Tuning an antibody against a Lactobacillus transcriptional regulator

The site posed a problem of mixed chemistry. It was largely helical, with isoleucine, valine and methionine side chains lying among lysine, arginine, acidic residues and asparagines. A binder had to cover the greasy parts without stranding the polar groups beside them. The target was a transcriptional regulator from Lactobacillus, possibly a single domain of it, and the binder was an antibody Fv.

Target sequence: MKRAVFLHIESILRGYPRMNDYIKQRLNNKYYSLDDDKAISVLIEQQMVVKNCLVNSTEEDQQLIDSLYFHHDPNKTIDGVAMDLNISRSSLFYKRNKFMEAIRRGLGW

Starting heavy and light chains: VH: QVQLQQSDAELVKPGASVKISCKASGYTFTDYAIHWAKQKPEQGLEWIGYIAPRSGNTKYNEKFKGKATLTADKSSSTAYMQLNSLTSEDSAVYFCKRFIPDHWGQGTTLTVSS VL: DIQMTQSPASLSVSVGETVTITCRASENIIHELAWYQQKQGKSPQLLVYAASLLADGVPSRFSGSGSGTQYSLKINSLQSEDFGSYYCQHDDIESQTFGGGTRLEIK

In silico complex, binder last:
Amino acid sequence: MKRAVFLHIESILRGYPRMNDYIKQRLNNKYYSLDDDKAISVLIEQQMVVKNCLVNSTEEDQQLIDSLYFHHDPNKTIDGVAMDLNISRSSLFYKRNKFMEAIRRGLGW
Amino acid sequence: QVQLQQSDAELVKPGASVKISCKASGYTFTDYAIHWAKQKPEQGLEWIGYIAPRSGNTKYNEKFKGKATLTADKSSSTAYMQLNSLTSEDSAVYFCKRFIPDHWGQGTTLTVSS
Amino acid sequence: DIQMTQSPASLSVSVGETVTITCRASENIIHELAWYQQKQGKSPQLLVYAASLLADGVPSRFSGSGSGTQYSLKINSLQSEDFGSYYCQHDDIESQTFGGGTRLEIK
Repeated sequence: MKRAVFLHIESILRGYPRMNDYIKQRLNNKYYSLDDDKAISVLIEQQMVVKNCLVNSTEEDQQLIDSLYFHHDPNKTIDGVAMDLNISRSSLFYKRNKFMEAIRRGLGW
Repeated sequence: QVQLQQSDAELVKPGASVKISCKASGYTFTDYAIHWAKQKPEQGLEWIGYIAPRSGNTKYNEKFKGKATLTADKSSSTAYMQLNSLTSEDSAVYFCKRFIPDHWGQGTTLTVSS
Repeated sequence: DIQMTQSPASLSVSVGETVTITCRASENIIHELAWYQQKQGKSPQLLVYAASLLADGVPSRFSGSGSGTQYSLKINSLQSEDFGSYYCQHDDIESQTFGGGTRLEIK
């Protein structure tokens, strides 16, 4: 996966918990436009892809994504996350990368 | 090019079981959940549940727990729904549907007659 | 469990009229609402997603609106091909419930 694509998917995952708020802001825009329609379509597609990839993942892998992106503790290192989940650092990166590839395919990137 | 091809119509007796198939093509089967819905003639749609083929995770509408069993065969890119202990109330058209983007199978008519 | 209450159950209307179909969710579904059209003997076809966005190829006489628990589908200047059944759906992977449907018939 190209580095630029990987970083973009990380941005999507970090924003995922607030996607409903972003969609509401666009729907309630006083000057609603074609750009707002496109933005909502993109947000809905991204949200649906992330939800689908989450249900297609084990509970343990869902907890990993949650800890890395949805409820990230800025005081916790990667090693701390791996320890909390009782997995090796290398297993953590393998599982994360596998999830990121599923997102990329779902978005058609 | 995405297609969900369902198995042929079934005529079965009360008390029997049936297994309806939904064969996927034109995409990576293990990337998307497959949902199932029931529609009786001239009536509304009822959601049965889903299977996520990569994880094997399933979820069922409470009404269909014990009635329906959802499985997937990754090697054949096929989802299955088994319906047990059939009664006339199970006579319906059954659809499979891919979650995002929206793609529907053509439907499978099940007739349970005494 | 989310319940979707759709009304009316049926409408008898003439070509050229404007129709509104409503759908109420038992709890806030945050615009995760789709509208489908179904012709006799066919699979449902997506009209509207995210409460208000038209699916590709859907005529602009169709529009969706609403938020929270209350949503509507409006058909302006009804055409002969618009007769059939309509369904709302809470469209979330974890909860996909349909409204009871609305049969739209020619008067």

Numbering runs sequentially along each chain rather than following an antibody scheme, and binder residues are always marked heavy or light. A script chose the swaps, and each step was compared with the parent, the best design up to that point. All structures and binding effects were computed, not measured, so however reasonable they look, they remain predictions.

Step 1. Valine went in place of heavy Ile100, a CDR-H3 residue that lay against the target's Met48 and Val49. The swap was predicted to be harmful, and the parent stayed. Valine still reached Met48 but no longer met Val49. Being one carbon shorter, it probably could not span this hydrophobic stretch of helix.

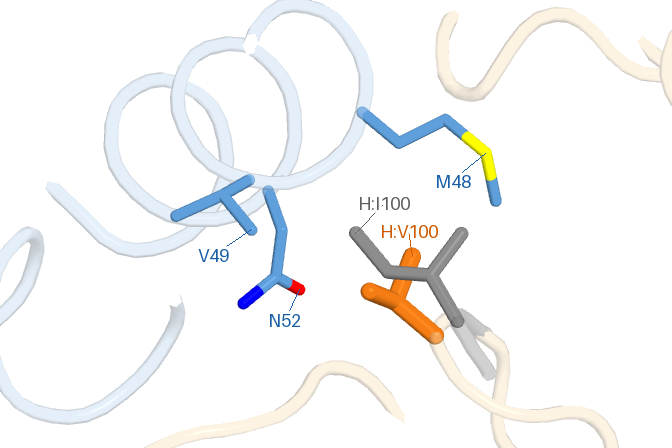
Valine in place of heavy Ile100 near target Met48, Val49 and Asn52, with the old side chain gray, the new one orange and target residues blue. Only one of the repeated predictions is pictured each time, with dashes for its possible hydrogen bonds; the text counts only contacts that most of the models share.

Step 2. Two swaps came together: phenylalanine in place of heavy Asn57 in CDR-H2, and tyrosine in place of light Leu53 in CDR-L2. The asparagine had hydrogen-bonded to the backbone of target Val55 and Ser57, and the leucine had rested on target Ser41. This design was expected to be a much weaker binder and was dropped. It could not be placed reliably on the target, so its contacts were unknown. Phenylalanine cannot make asparagine's side-chain hydrogen bonds, and tyrosine may have been too bulky, but neither swap could be blamed individually.

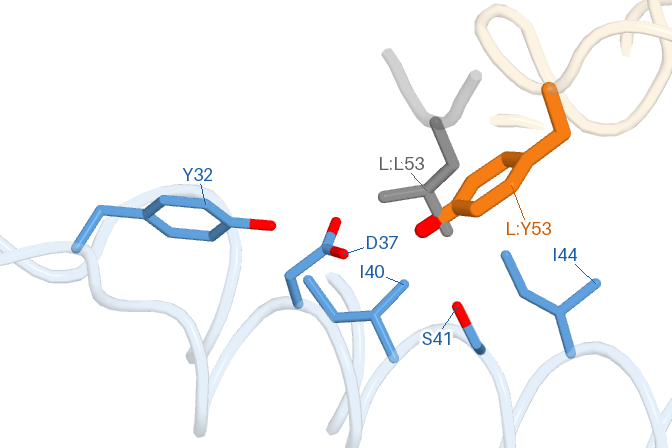
Tyrosine in place of light Leu53, with target Tyr32, Asp37, Ile40, Ser41 and Ile44.

Step 3. Isoleucine was tried in place of heavy Tyr50, the CDR-H2 residue that leaned on target Val55. The change was predicted to be very harmful and was not kept. Isoleucine made no consistent contact with the target. Backbone hydrogen bonds from heavy Thr30 and heavy Arg54 to target Asn56 also disappeared, as did the packing of heavy Ser55 there, although heavy Arg54 now lay against that asparagine. The long, flat ring had probably both reached Val55 and helped to seat the surrounding loops.

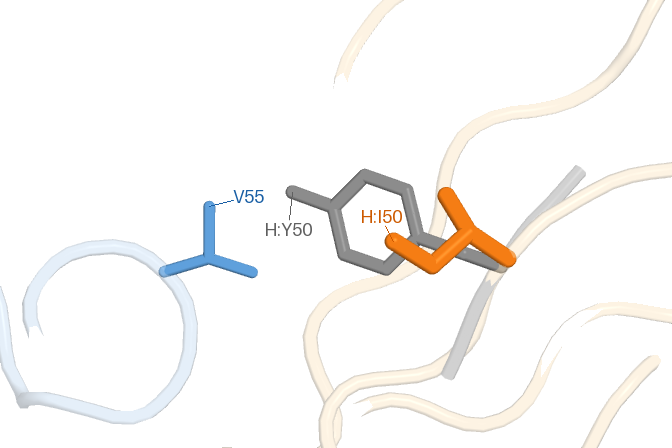
Isoleucine in place of heavy Tyr50, beside target Val55.

Step 4. Aspartate went in place of heavy Ser55 in CDR-H2. The serine had hydrogen-bonded to the backbone of target Val55, made a backbone hydrogen bond to Asn56, and nestled against Asn56 and Ser57. A far weaker binder was expected, so the parent stood. No trustworthy arrangement of the complex emerged, which left the reason uncertain. A serine hydroxyl can donate a hydrogen bond to a backbone carbonyl, whereas a carboxylate would be repelled by one and is costly to bury.

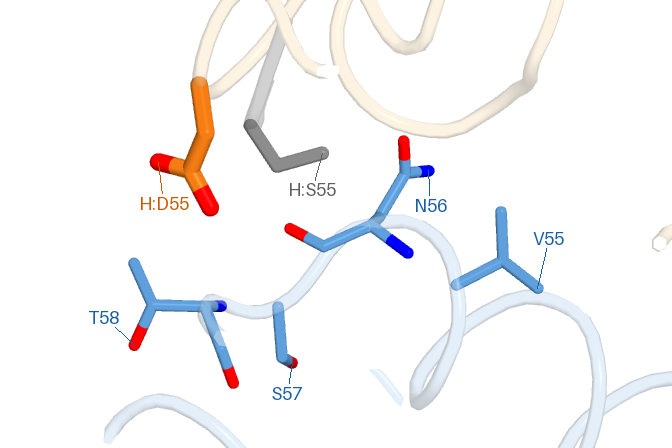
Aspartate in place of heavy Ser55, with target Val55, Asn56, Ser57 and Thr58.

Step 5. In CDR-L3, valine was put in place of light Ile93, which touched target Lys51, Asn52 and Val55. This swap was predicted to be helpful, and the design became the new parent. Valine kept Lys51 and Val55 and gave up Asn52, while heavy Arg54 came to rest against target Asn56. The contacts did not clearly explain the gain, though a smaller hydrophobic group may have fitted more comfortably beside the polar Asn52.

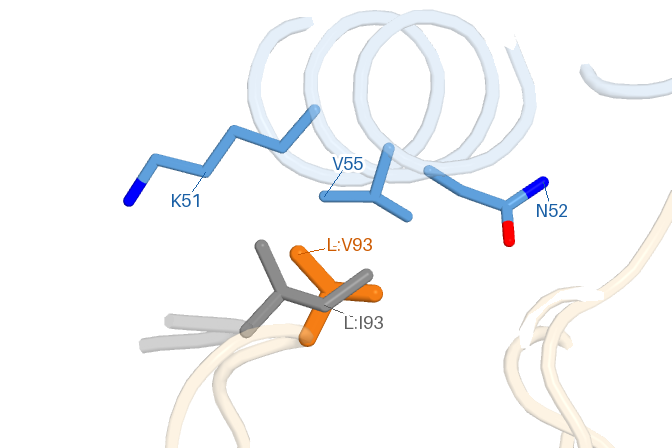
Valine in place of light Ile93, among target Lys51, Asn52 and Val55.

Step 6. Lysine was tried in place of light His31 in CDR-L1. In the parent, the histidine hydrogen-bonded to target Asp37 and touched Ile40 and Ile44. The result was expected to be a stronger binder, and lysine was carried forward. It formed a salt bridge with Asp37 and lay along Leu27, Ile40 and Ser41. Nearby, light Ile30 gained contact with target Lys24, and light Ser67 with target Leu27. Lysine probably suited the spot because its carbon chain could cover hydrophobic surface while its charged tip met the acid.

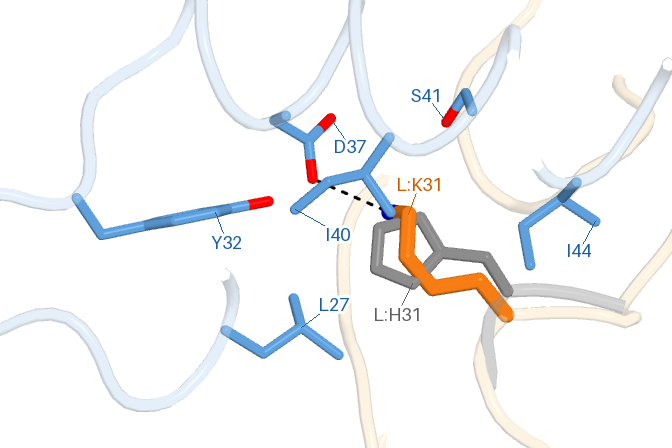
Lysine in place of light His31, with target Leu27, Tyr32, Asp37, Ile40, Ser41 and Ile44.

Step 7. Leucine went in place of light Asp92, a CDR-L3 residue salt-bridged to target Lys51. The prediction was that this would be severely harmful, and the aspartate stayed. Leucine only grazed Lys51. Farther off, light Ile30 lost target Ile23 and Lys24, and heavy Ala52 lost target Val55. Leucine resembles aspartate in shape but has no charge, so the missing ion pair was the likely cause, perhaps compounded by a shift of the whole Fv.

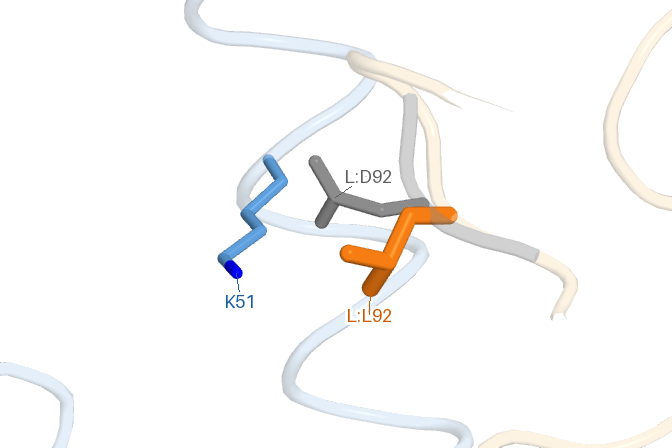
Leucine in place of light Asp92, next to target Lys51.

Step 8. Threonine was put in place of heavy Pro53 in CDR-H2, where the proline just brushed target Asn56. The swap was predicted to be harmless but no improvement, so the parent was retained. Threonine hydrogen-bonded to Asn56 through both backbone and side chain, and heavy Tyr32 gained bonds to the backbone of target Ala102 and Gly106. However, heavy Asp31 and heavy Ala33 lost their backbone bonds to target Asn52, and heavy Ala52 left target Val55. Gains and losses seemed to cancel.

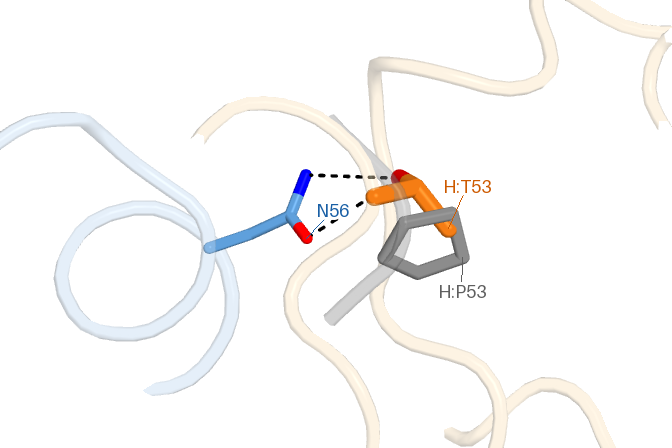
Threonine in place of heavy Pro53, beside target Asn56.

Step 9. This step combined proline in place of heavy Ala33, in CDR-H1, with histidine in place of light Lys31. The alanine had made a backbone hydrogen bond to target Asn52, and the lysine had paired with target Asp37 while lying on Leu27, Ile40 and Ser41. Together the swaps were expected to give a weaker binder, and neither was kept. Proline, which has no backbone NH, touched Asn52 and Asn56 without that bond. Heavy Asp31 and heavy Arg54 also lost backbone bonds, despite some new packing elsewhere. Histidine exchanged the salt bridge for a hydrogen bond and lost Leu27. Step 6 suggested that the reversion cost something, but proline's share could not be separated.

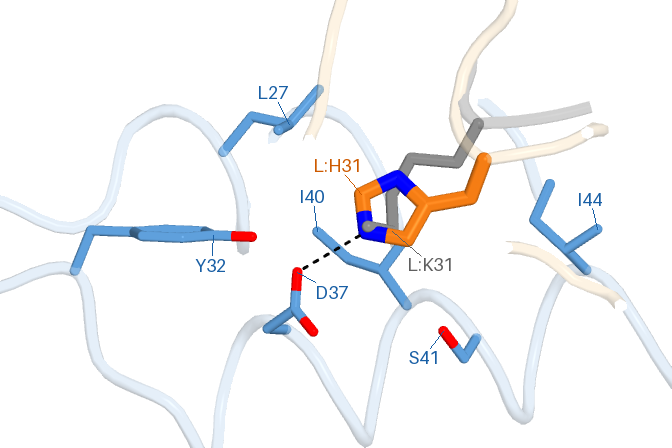
Histidine in place of light Lys31, with target Leu27, Tyr32, Asp37, Ile40, Ser41 and Ile44.

Step 10. Serine went in place of light Glu32, the CDR-L1 residue that shared target Lys51 with light Asp92. Removing this salt bridge was predicted to be harmful, and the parent stayed. Serine made only a glancing contact with target Ile44, and new packing of light Asp91 against target Met48 evidently did not compensate. Lys51 appeared to favor having both acidic partners, with the aspartate the costlier loss in the swaps tried.

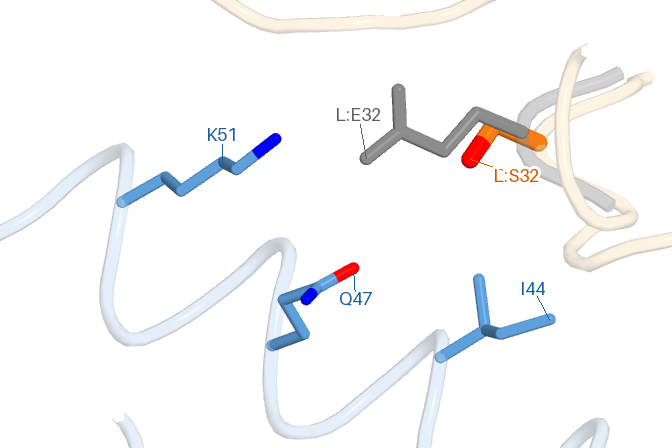
Serine in place of light Glu32, near target Ile44, Gln47 and Lys51.

Step 11. Tyrosine was tried in place of heavy Ile100, which in this parent touched target Met48, Val49 and Asn52. The design was expected to bind about as well as the parent and was not adopted. Tyrosine covered Met48 and Val49 and reached Glu45, where it made a hydrogen bond. Meanwhile, light Lys31 and light Ala50 lost their hold on target Ser41, which may have offset that gain. Taken with step 1, this suggested that the position needed enough length to reach Val49 and could tolerate more.

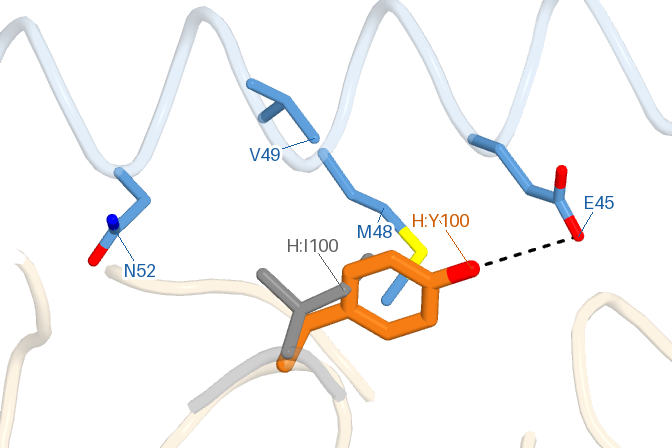
Tyrosine in place of heavy Ile100, with target Glu45, Met48, Val49 and Asn52.

Step 12. Serine was put in place of light Val93, which sat against target Lys51 and Val55. The swap was predicted to be very harmful, so valine remained. Serine kept Lys51 but lost Val55, and heavy Ser55 no longer packed against target Asn56. Smaller was therefore not simply better here. The position seemed to need a hydrophobic group that met Val55, with valine fitting more neatly than isoleucine.

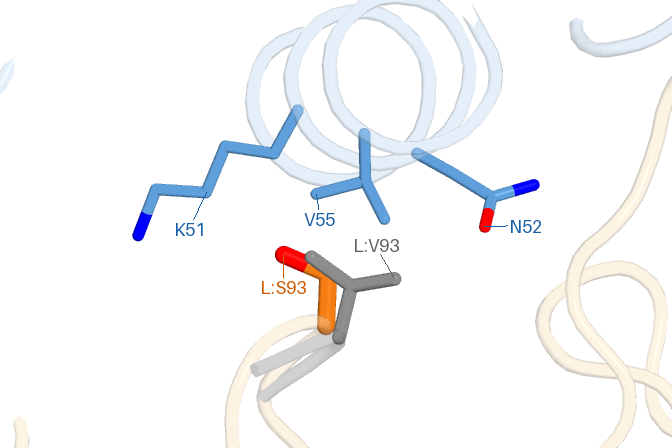
Serine in place of light Val93, among target Lys51, Asn52 and Val55.

Step 13. Glutamine went in place of light Ile30, a CDR-L1 residue lying against target Ile23 and Lys24. This variant was expected to be a much weaker binder and was discarded. Glutamine only skimmed Asn20 and Lys24. Light Glu94 gained target Val55, but heavy Ala33 and heavy Phe99 lost target Asn52, and heavy Ser55 lost its packing against target Asn56. The isoleucine had probably been a hydrophobic anchor whose removal unsettled the interface well beyond its own loop.

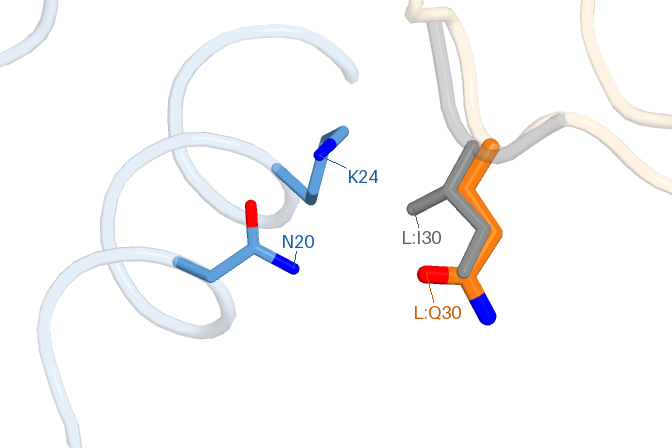
Glutamine in place of light Ile30 near target Asn20 and Lys24, with the old binder laid onto the new pose.

Step 14. Threonine was tried in place of heavy Asp31 in CDR-H1. The aspartate made backbone hydrogen bonds to target Asn52 and Asn56 and a salt bridge with Arg105. The change was predicted to be strongly harmful and was left behind. Threonine kept the Asn56 bond and touched Ala102, but the salt bridge went, along with its own and heavy Ala33's bonds to Asn52. Heavy Tyr32 gained bonds to the backbone of target Ala102 and Gly106. Since step 8 had shown a similar rearrangement with no net cost, the lost charge pair was the likeliest cause.

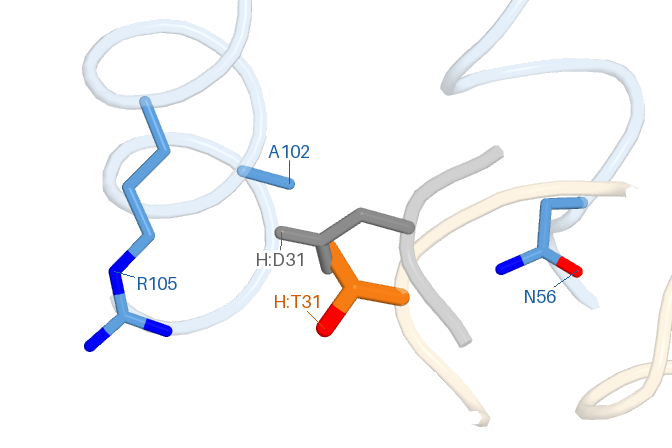
Threonine in place of heavy Asp31, with target Asn56, Ala102 and Arg105.

Step 15. Isoleucine went in place of heavy Thr28 in CDR-H1, together with arginine in place of heavy Pro101 in CDR-H3. The threonine had been in marginal contact with target Arg105, and the proline had no regular contact with the target. The pair was predicted to be helpful, and both swaps were kept. Isoleucine lay against Arg105, and the new arginine hydrogen-bonded to the backbone of target Arg105 and Gly106. These residues sit at the end of a helix, where free carbonyls welcome a positively charged donor. Either swap, or both, could have supplied the gain.

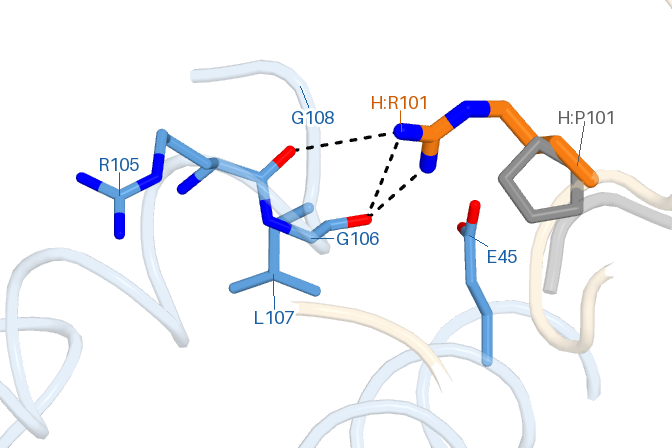
Arginine in place of heavy Pro101, with target Glu45, Arg105, Gly106, Leu107 and Gly108.

The design from step 15 was the best overall, carrying heavy Ile28, heavy Arg101, light Lys31 and light Val93. Its interface was modelled with confidence, and it was expected to be a much stronger binder than the starting antibody.

Final heavy and light chains: VH: QVQLQQSDAELVKPGASVKISCKASGYIFTDYAIHWAKQKPEQGLEWIGYIAPRSGNTKYNEKFKGKATLTADKSSSTAYMQLNSLTSEDSAVYFCKRFIRDHWGQGTTLTVSS VL: DIQMTQSPASLSVSVGETVTITCRASENIIKELAWYQQKQGKSPQLLVYAASLLADGVPSRFSGSGSGTQYSLKINSLQSEDFGSYYCQHDDVESQTFGGGTRLEIK

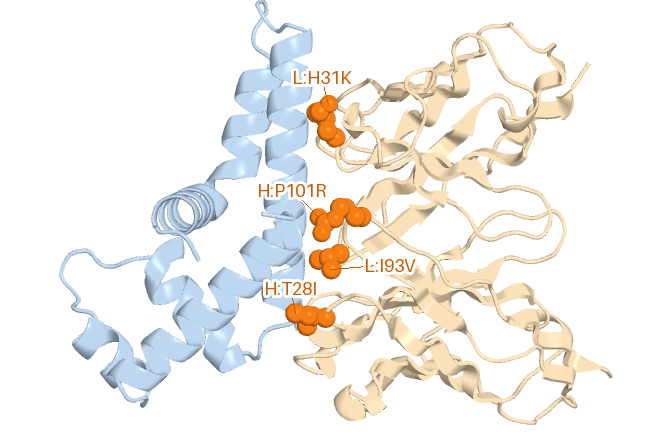
The whole final complex, with the target pale blue, the binder pale orange and side chains that differ from the start shown as orange spheres.

For this target, the predictions favored matching each charge with its opposite: light Glu32 and light Asp92 for target Lys51, heavy Asp31 for target Arg105, and light Lys31 for target Asp37. Between these they favored hydrophobic side chains of suitable size. That meant isoleucine at light 30 for target Ile23 and Lys24, valine at light 93 and tyrosine at heavy 50 for target Val55, and isoleucine or tyrosine at heavy 100 for target Met48 and Val49.

Exposed target backbone appeared to want hydrogen-bond donors, with heavy Ser55 and heavy Asn57 serving the stretch from Val55 to Ser57. Heavy Arg101 did the same at target Arg105 and Gly106, though it was tested only alongside heavy Ile28. The predictions argued against neutralizing the paired acids, making the hydrophobic anchors polar, shortening heavy 50 or heavy 100, and putting an acid at heavy 55. New hydrogen bonds brought no predicted benefit when established contacts were given up in exchange.